# Nanobody substitutions against ribonuclease VapC

Target, VapC from the Bacteroidota/Chlorobiota group: MIVVDTDVVSAFWIRGGRTSVARQARKRDGDWVVPPLWRSEFRSVLRQYLVGGYVSLGQALWFAEKAEADLRGRERATGTADVLRLVERTGHSAYDCEYVALAEAEGARLVTGDRTVARLFPTTAVLLEDFAAGG

Starting nanobody: QVQLQESGGGLVQAGGSLRLSCTYSGQTSSIIISGWFRQAPGKERETVATIPYFLDRAQYADAVKGRFTISRDNAKDTVYLEMNSLKPEDTAVYYCASTSDKYSNELFPNWGQGTQVTVSS

Modelled complex:
Amino acid sequence: MIVVDTDVVSAFWIRGGRTSVARQARKRDGDWVVPPLWRSEFRSVLRQYLVGGYVSLGQALWFAEKAEADLRGRERATGTADVLRLVERTGHSAYDCEYVALAEAEGARLVTGDRTVARLFPTTAVLLEDFAAGG
Amino acid sequence: QVQLQESGGGLVQAGGSLRLSCTYSGQTSSIIISGWFRQAPGKERETVATIPYFLDRAQYADAVKGRFTISRDNAKDTVYLEMNSLKPEDTAVYYCASTSDKYSNELFPNWGQGTQVTVSS
């Protein structure tokens, strides 16, 4: 069981050049868990692609439907105190600390597309490419 | 907070080539789309090419299709514009731009300082 961030979910469902590495991560560990924040973040990714003209509304709805169906029952609440302790210690984004706090609470790795998160939380977080390769 | 730095501009003769680079720093995980834009004197800034992070579907202005290629190197946090078969009408200041974070209302709130490309006849 691993925690994944929205970049990993996006790479997996929004079919493109990062999908292969996301599939390798899924093959290594397909038991994905996310905080509820993931829904809003994924919709924001889809909004940017919709406004930017890369996807139609029908395509954006299809991506949202697939990701939401896959992650149904996989959302886990993260405690405010756990998040804010990480923010106090690192000064890093509360949004990213929510994923890290969930991974720590579950005793799991966070698989992330964010090099800064992987560097700030090296015992908990691992970069998507490294995880896919066995790291 | 994403910061962008362009490089690679210069003077080149018509038919020549240049490669522009845009290096990101800061919270680069928030970058969902990157792009190159240009502004010639007395004209509005226009889109040259854009590349989404998760899709393999770059978009190009009609005027540069077949001559310019946008690409990215995620390991170096860098987006490139390979410009071939340059024409005098390609003379402009070239800007890179990116999306900011998942919560910004503006699609491209982050811009570099620009790099001059001059194509002589």

The site was largely helical, including target D7, R18, E41, V45, Q48 and Y49, with loops contributing I14, Y54 and D114. Both chains are numbered sequentially, without an antibody numbering scheme. All structures and binding outcomes here are predictions, with no measurements behind them. Each variant was made from, and compared with, the best design so far, called the parent sequence.

## 1. I33L and R57K

With I33L and R57K, the binder was predicted to be tighter than the parent sequence. In CDR1, isoleucine had touched target Q48, Y49 and Y54, while leucine touched only Y54. In CDR2, lysine hydrogen-bonded to the backbone of target Y54, which arginine had only grazed. That bond may have helped, but neither substitution was tested alone. Both were carried forward.

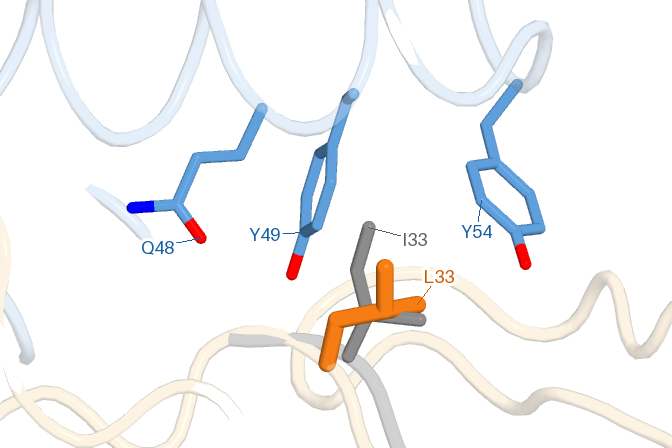
I33L beside target Q48, Y49 and Y54, with the old side chain gray, the new one orange and target residues blue. Each close-up shows one of several predicted models, with close polar atoms joined by dashes; the text goes by what most predictions agree on, which may be fewer bonds.

## 2. F54R

Relative to the parent sequence, F54R made the predicted interaction much weaker. The CDR2 phenylalanine had nestled among target D7, S10, A11, I14, V45 and Y49. Arginine gave up these contacts, formed a backbone hydrogen bond with target G17 and brought positive charge near target R18. Lost nonpolar burial and repulsion probably both contributed.

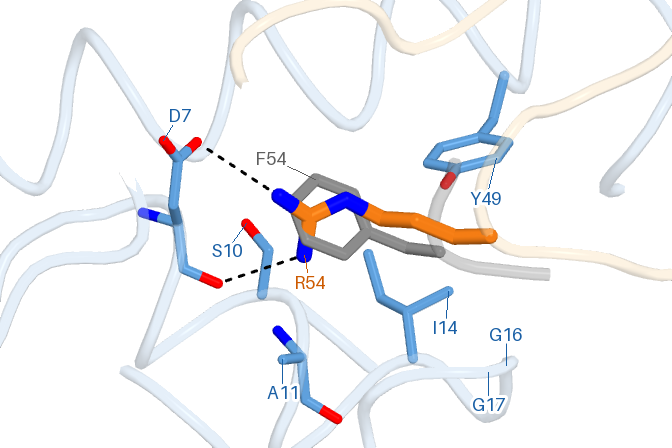
F54R with target D7, S10, A11, I14, G16, G17 and Y49.

## 3. T99N

T99N was computed to stabilize the complex. In CDR3, asparagine kept threonine's hydrogen bond to target Q48, though not its packing, and binder S30 gained a bond to the backbone of target G113. The amide may have paired better with glutamine, or the benefit may have been indirect. T99N joined the parent sequence.

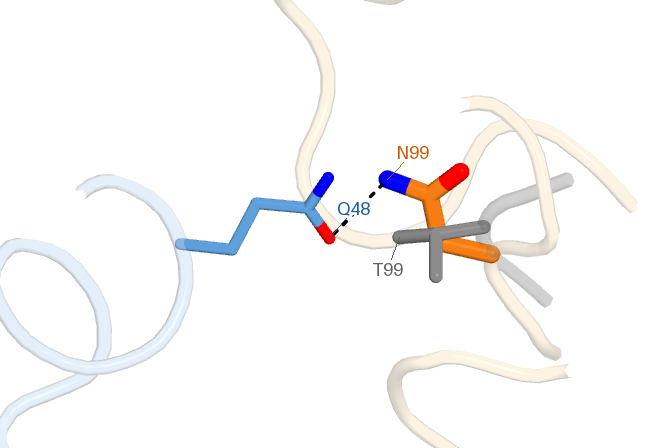
T99N beside target Q48.

## 4. Y53E

Introducing Y53E left predicted affinity about the same. The CDR2 tyrosine had hydrogen-bonded to target R18 and lain against it. Glutamate stayed against R18, formed a salt bridge and preserved the backbone bond to target Y49. One polar pairing apparently replaced another, and the substitution was not kept.

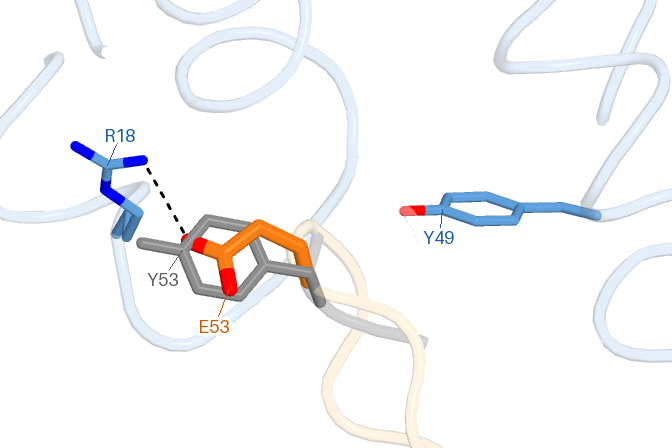
Y53E with target R18 and Y49.

## 5. P52S

Here P52S held modelled binding steady. Serine, like proline, rested against target Y49 and Y54. Binder T50 and I51 gained backbone bonds to target Y54, but binder S29 and D56 lost bonds to target D114 and G17, respectively. These changes may have cancelled, and the parent sequence stayed.

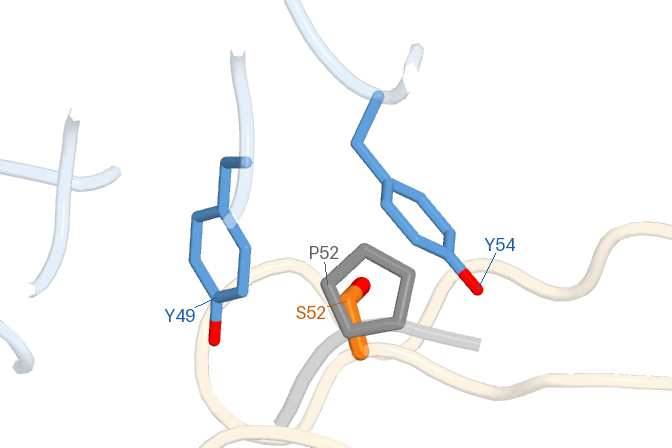
P52S beside target Y49 and Y54.

## 6. Y53P and Y103R

The variant with Y53P and Y103R was predicted to bind far more loosely. Proline, which has no backbone NH, lost tyrosine's bonds to target R18 and Y49. In CDR3, arginine replaced a hydrogen bond to target E41 with a salt bridge and stayed against target Y95. Binder S29, D56 and K57 also lost bonds. Disruption of CDR2 by proline was plausible, but the pairing prevented assigning blame.

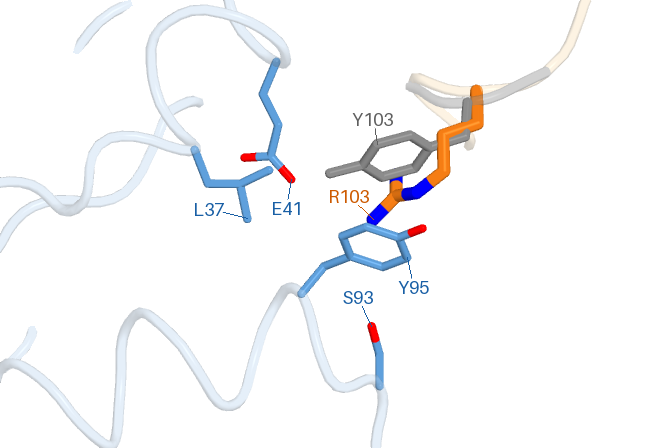
Y103R with target L37, E41, S93 and Y95.

## 7. I32M

I32M made the predicted interaction neither stronger nor weaker. In CDR1, methionine retained contact with target V45 and Q48 and the backbone bond to target Y49, though it no longer lay against that tyrosine. Binder S29 lost its bond to target D114. Either nonpolar side chain seemed adequate, and isoleucine was retained.

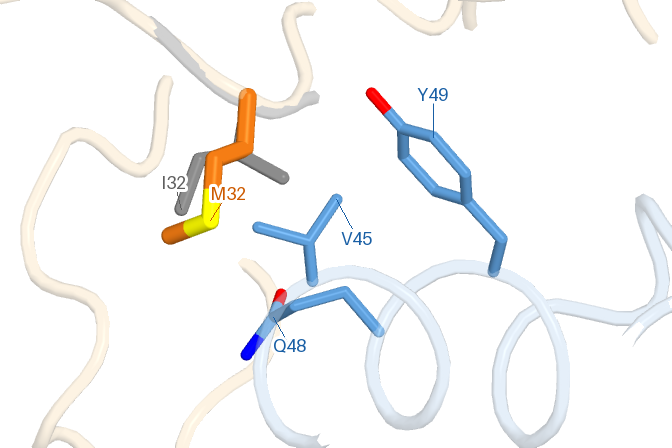
I32M with target V45, Q48 and Y49.

## 8. P52A

The computed outcome of P52A was a more stable complex. Alanine still touched target Y49 and Y54. Binder T50 and I51 gained backbone bonds to target Y54, binder S30 took over from Y53 in bonding to target R18, and binder D56 lost its bond to target G17. Serine had brought the same backbone gains without benefit, so alanine's nonpolar methyl or the new S30 bond may have made the difference. P52A was carried forward.

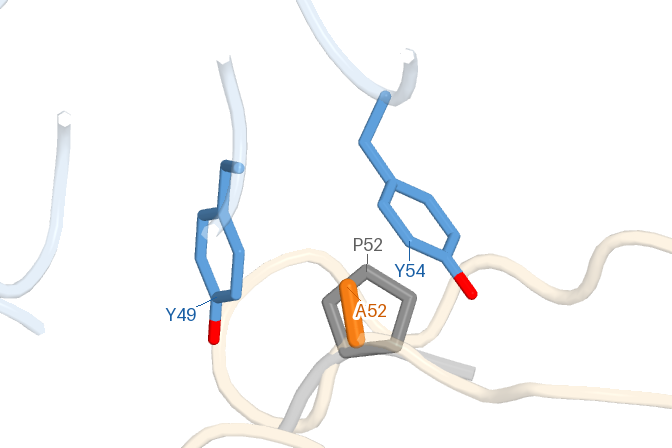
P52A beside target Y49 and Y54.

## 9. S29R

Introducing S29R kept predicted affinity roughly level. The CDR1 serine had only skimmed target D7 and D114, whereas arginine formed salt bridges with target D96 and D114. The cost of desolvating and ordering a long charged side chain may have offset them. The substitution was not adopted.

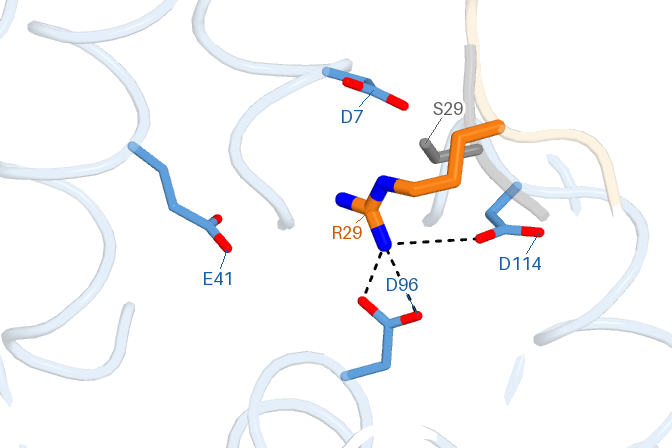
S29R with target D7, E41, D96 and D114.

## 10. S30N

Here S30N lowered modelled binding. The CDR1 serine had hydrogen-bonded to target D7, R18 and the G113 backbone. Asparagine held only D7, and binder Y53 returned to target R18. The small hydroxyl probably fitted this polar junction better than the larger amide.

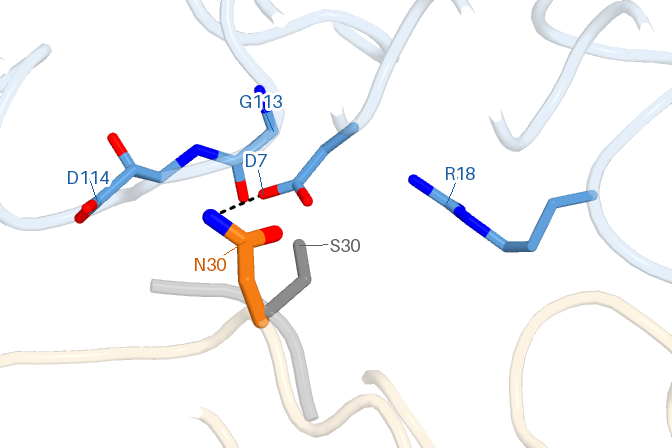
S30N with target D7, R18, G113 and D114.

## 11. S104E

The S104E binder was predicted to be much looser than the parent sequence. The CDR3 serine had scarcely reached target R47. Glutamate bonded to it through the binder backbone, without a salt bridge, while binder S30 lost its hold on target D7. That distant loss suggested a shifted fit, but the local contacts did not explain so large a drop.

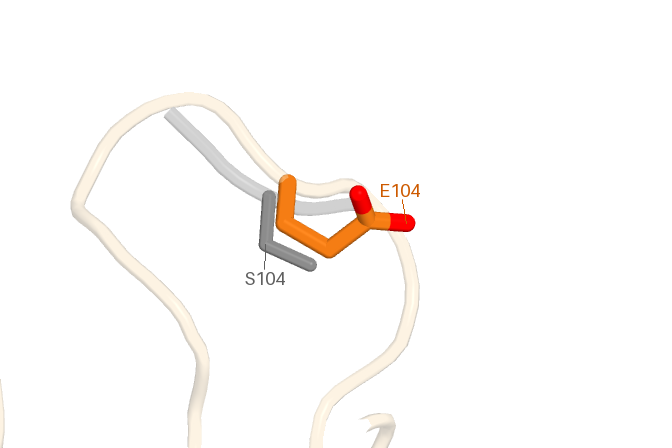
S104E, with no target residue close enough to be drawn.

## 12. A52Y

Relative to the parent sequence, A52Y made the predicted interaction far weaker. The variant could not be placed reliably on the target, so its contacts were unknown. Proline, serine and alanine had all fitted against target Y49 and Y54, suggesting that a tyrosine ring was too large.

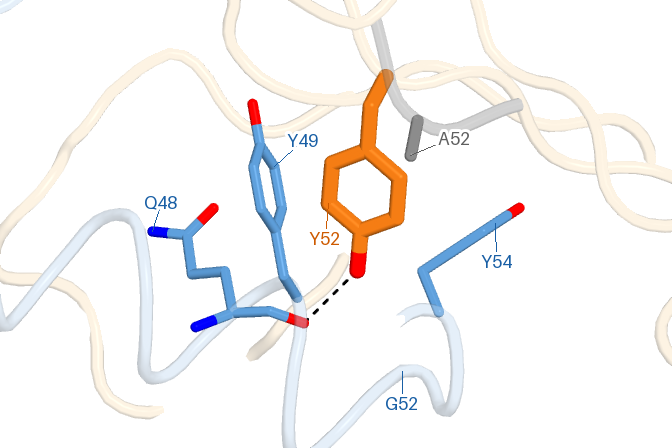
A52Y with target Q48, Y49, G52 and Y54.

## 13. N99S

N99S was computed to destabilize the complex. Serine lost the hydrogen bond to target Q48, and binder S30 lost its contacts with target D7. Asparagine's extra reach probably mattered, although threonine had also bonded to Q48, so length alone was an incomplete explanation.

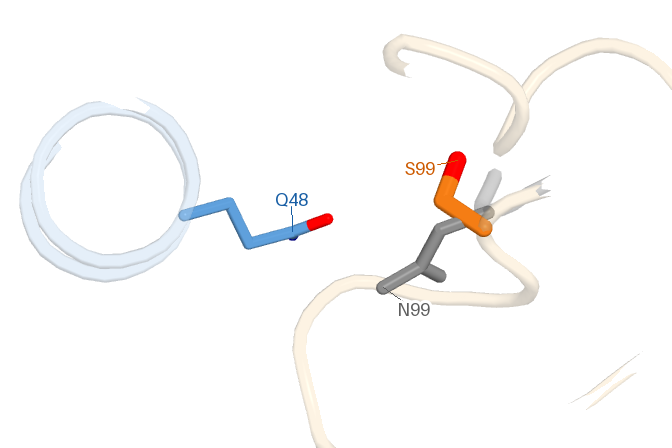
N99S beside target Q48.

## 14. Y53K

Introducing Y53K sharply lowered predicted affinity. Lysine kept the backbone bond to target Y49 and added a salt bridge to target D7, but lay against positively charged target R18. Binder S30 lost its D7 contacts. Since glutamate had been tolerated in an earlier parent sequence, repulsion and competition for D7 were plausible causes.

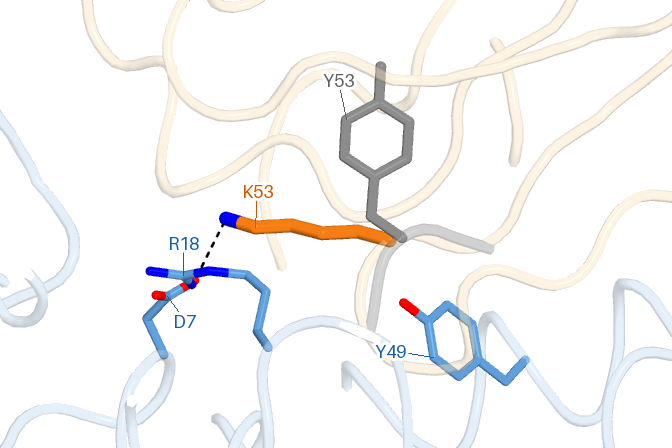
Y53K with target D7, R18 and Y49.

## 15. S104Y

Here S104Y reduced modelled binding. Tyrosine made only a backbone bond to target R47, and binder N105 gained a bond to the same arginine, but binder S30 lost its bond to target R18. As with glutamate, the larger side chain found no partner and may have disturbed the fit indirectly.

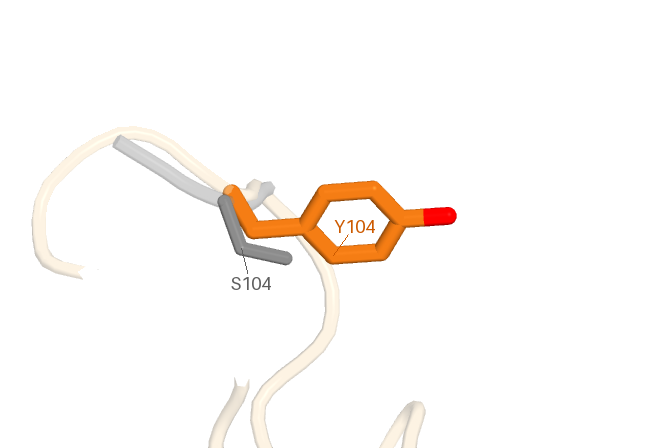
S104Y, with no target residue near enough to be shown.

## 16. L55F

With L55F, the binder was predicted to be looser than the parent sequence. In CDR2, phenylalanine kept leucine's contacts with target I14, Y49 and Y54 and also reached target V55 and F63. However, binder S30 ceded target R18 to binder Y53, and binder D56 left target G17. The extra bulk may have displaced its neighbors.

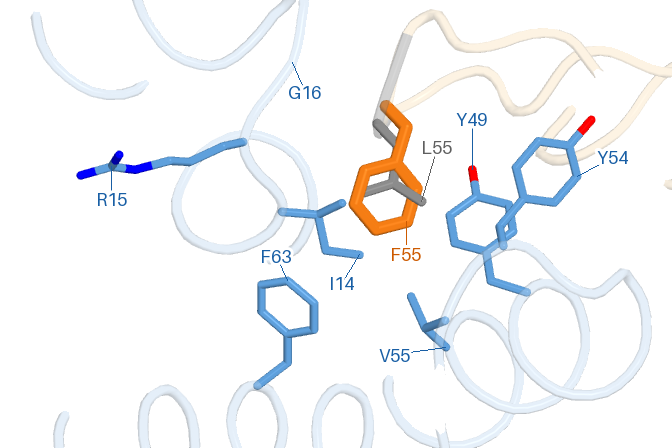
L55F with target I14, Y49, Y54, V55 and F63.

## 17. D56Y

D56Y weakened the predicted interaction relative to the parent sequence. The CDR2 aspartate had rested against target G17, which tyrosine only brushed. Binder S30 lost its backbone bond to target D7 and its bond to target R18, which binder Y53 took up. The ring probably suited this glycine-rich target loop less well.

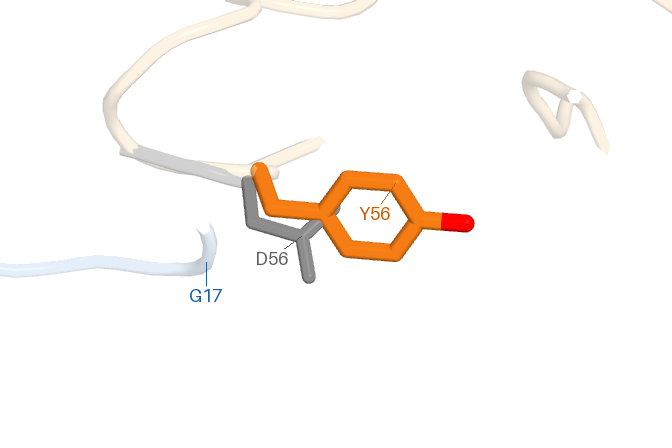
D56Y beside target G17.

## The best design

The best design combined I33L, R57K, T99N and P52A. It was predicted to bind far better than the starting nanobody, with a confidently modelled interface.

Final sequence: QVQLQESGGGLVQAGGSLRLSCTYSGQTSSIILSGWFRQAPGKERETVATIAYFLDKAQYADAVKGRFTISRDNAKDTVYLEMNSLKPEDTAVYYCASNSDKYSNELFPNWGQGTQVTVSS

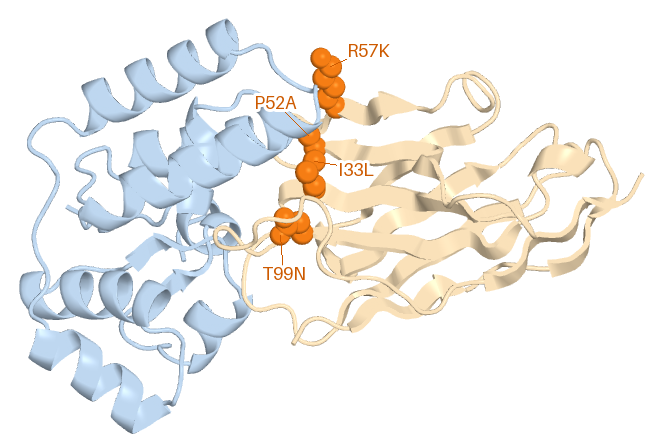
The whole final complex, with the target pale blue, the binder pale orange and side chains that differ from the start as orange spheres.

## What the target wants from a binder

The predictions favored a nonpolar core around target I14, V45, Y49 and Y54. On the binder, this meant an aromatic F54, aliphatic L55, isoleucine or methionine at 32, and a small residue at 52, preferably alanine. Binder L33 and K57 also contacted target Y54 and were favored as a pair.

Around that core, the predictions favored well-fitted polar groups: binder S30 for target D7, R18 and G113, binder N99 for target Q48, and compact binder D56 against target G17. Binder K102 and Y103 engaged target D7 and E41, respectively, and binder D77 paired with target R115, though none was tested alone.

The predictions argued against positive charge at binder 53 or 54, near target R18, and against the bulkier residues tried at binder 30, 52, 55, 56 and 104. Extra salt bridges or wider packing did not by themselves improve predicted binding, and weaker variants often disturbed the bonds of binder S30.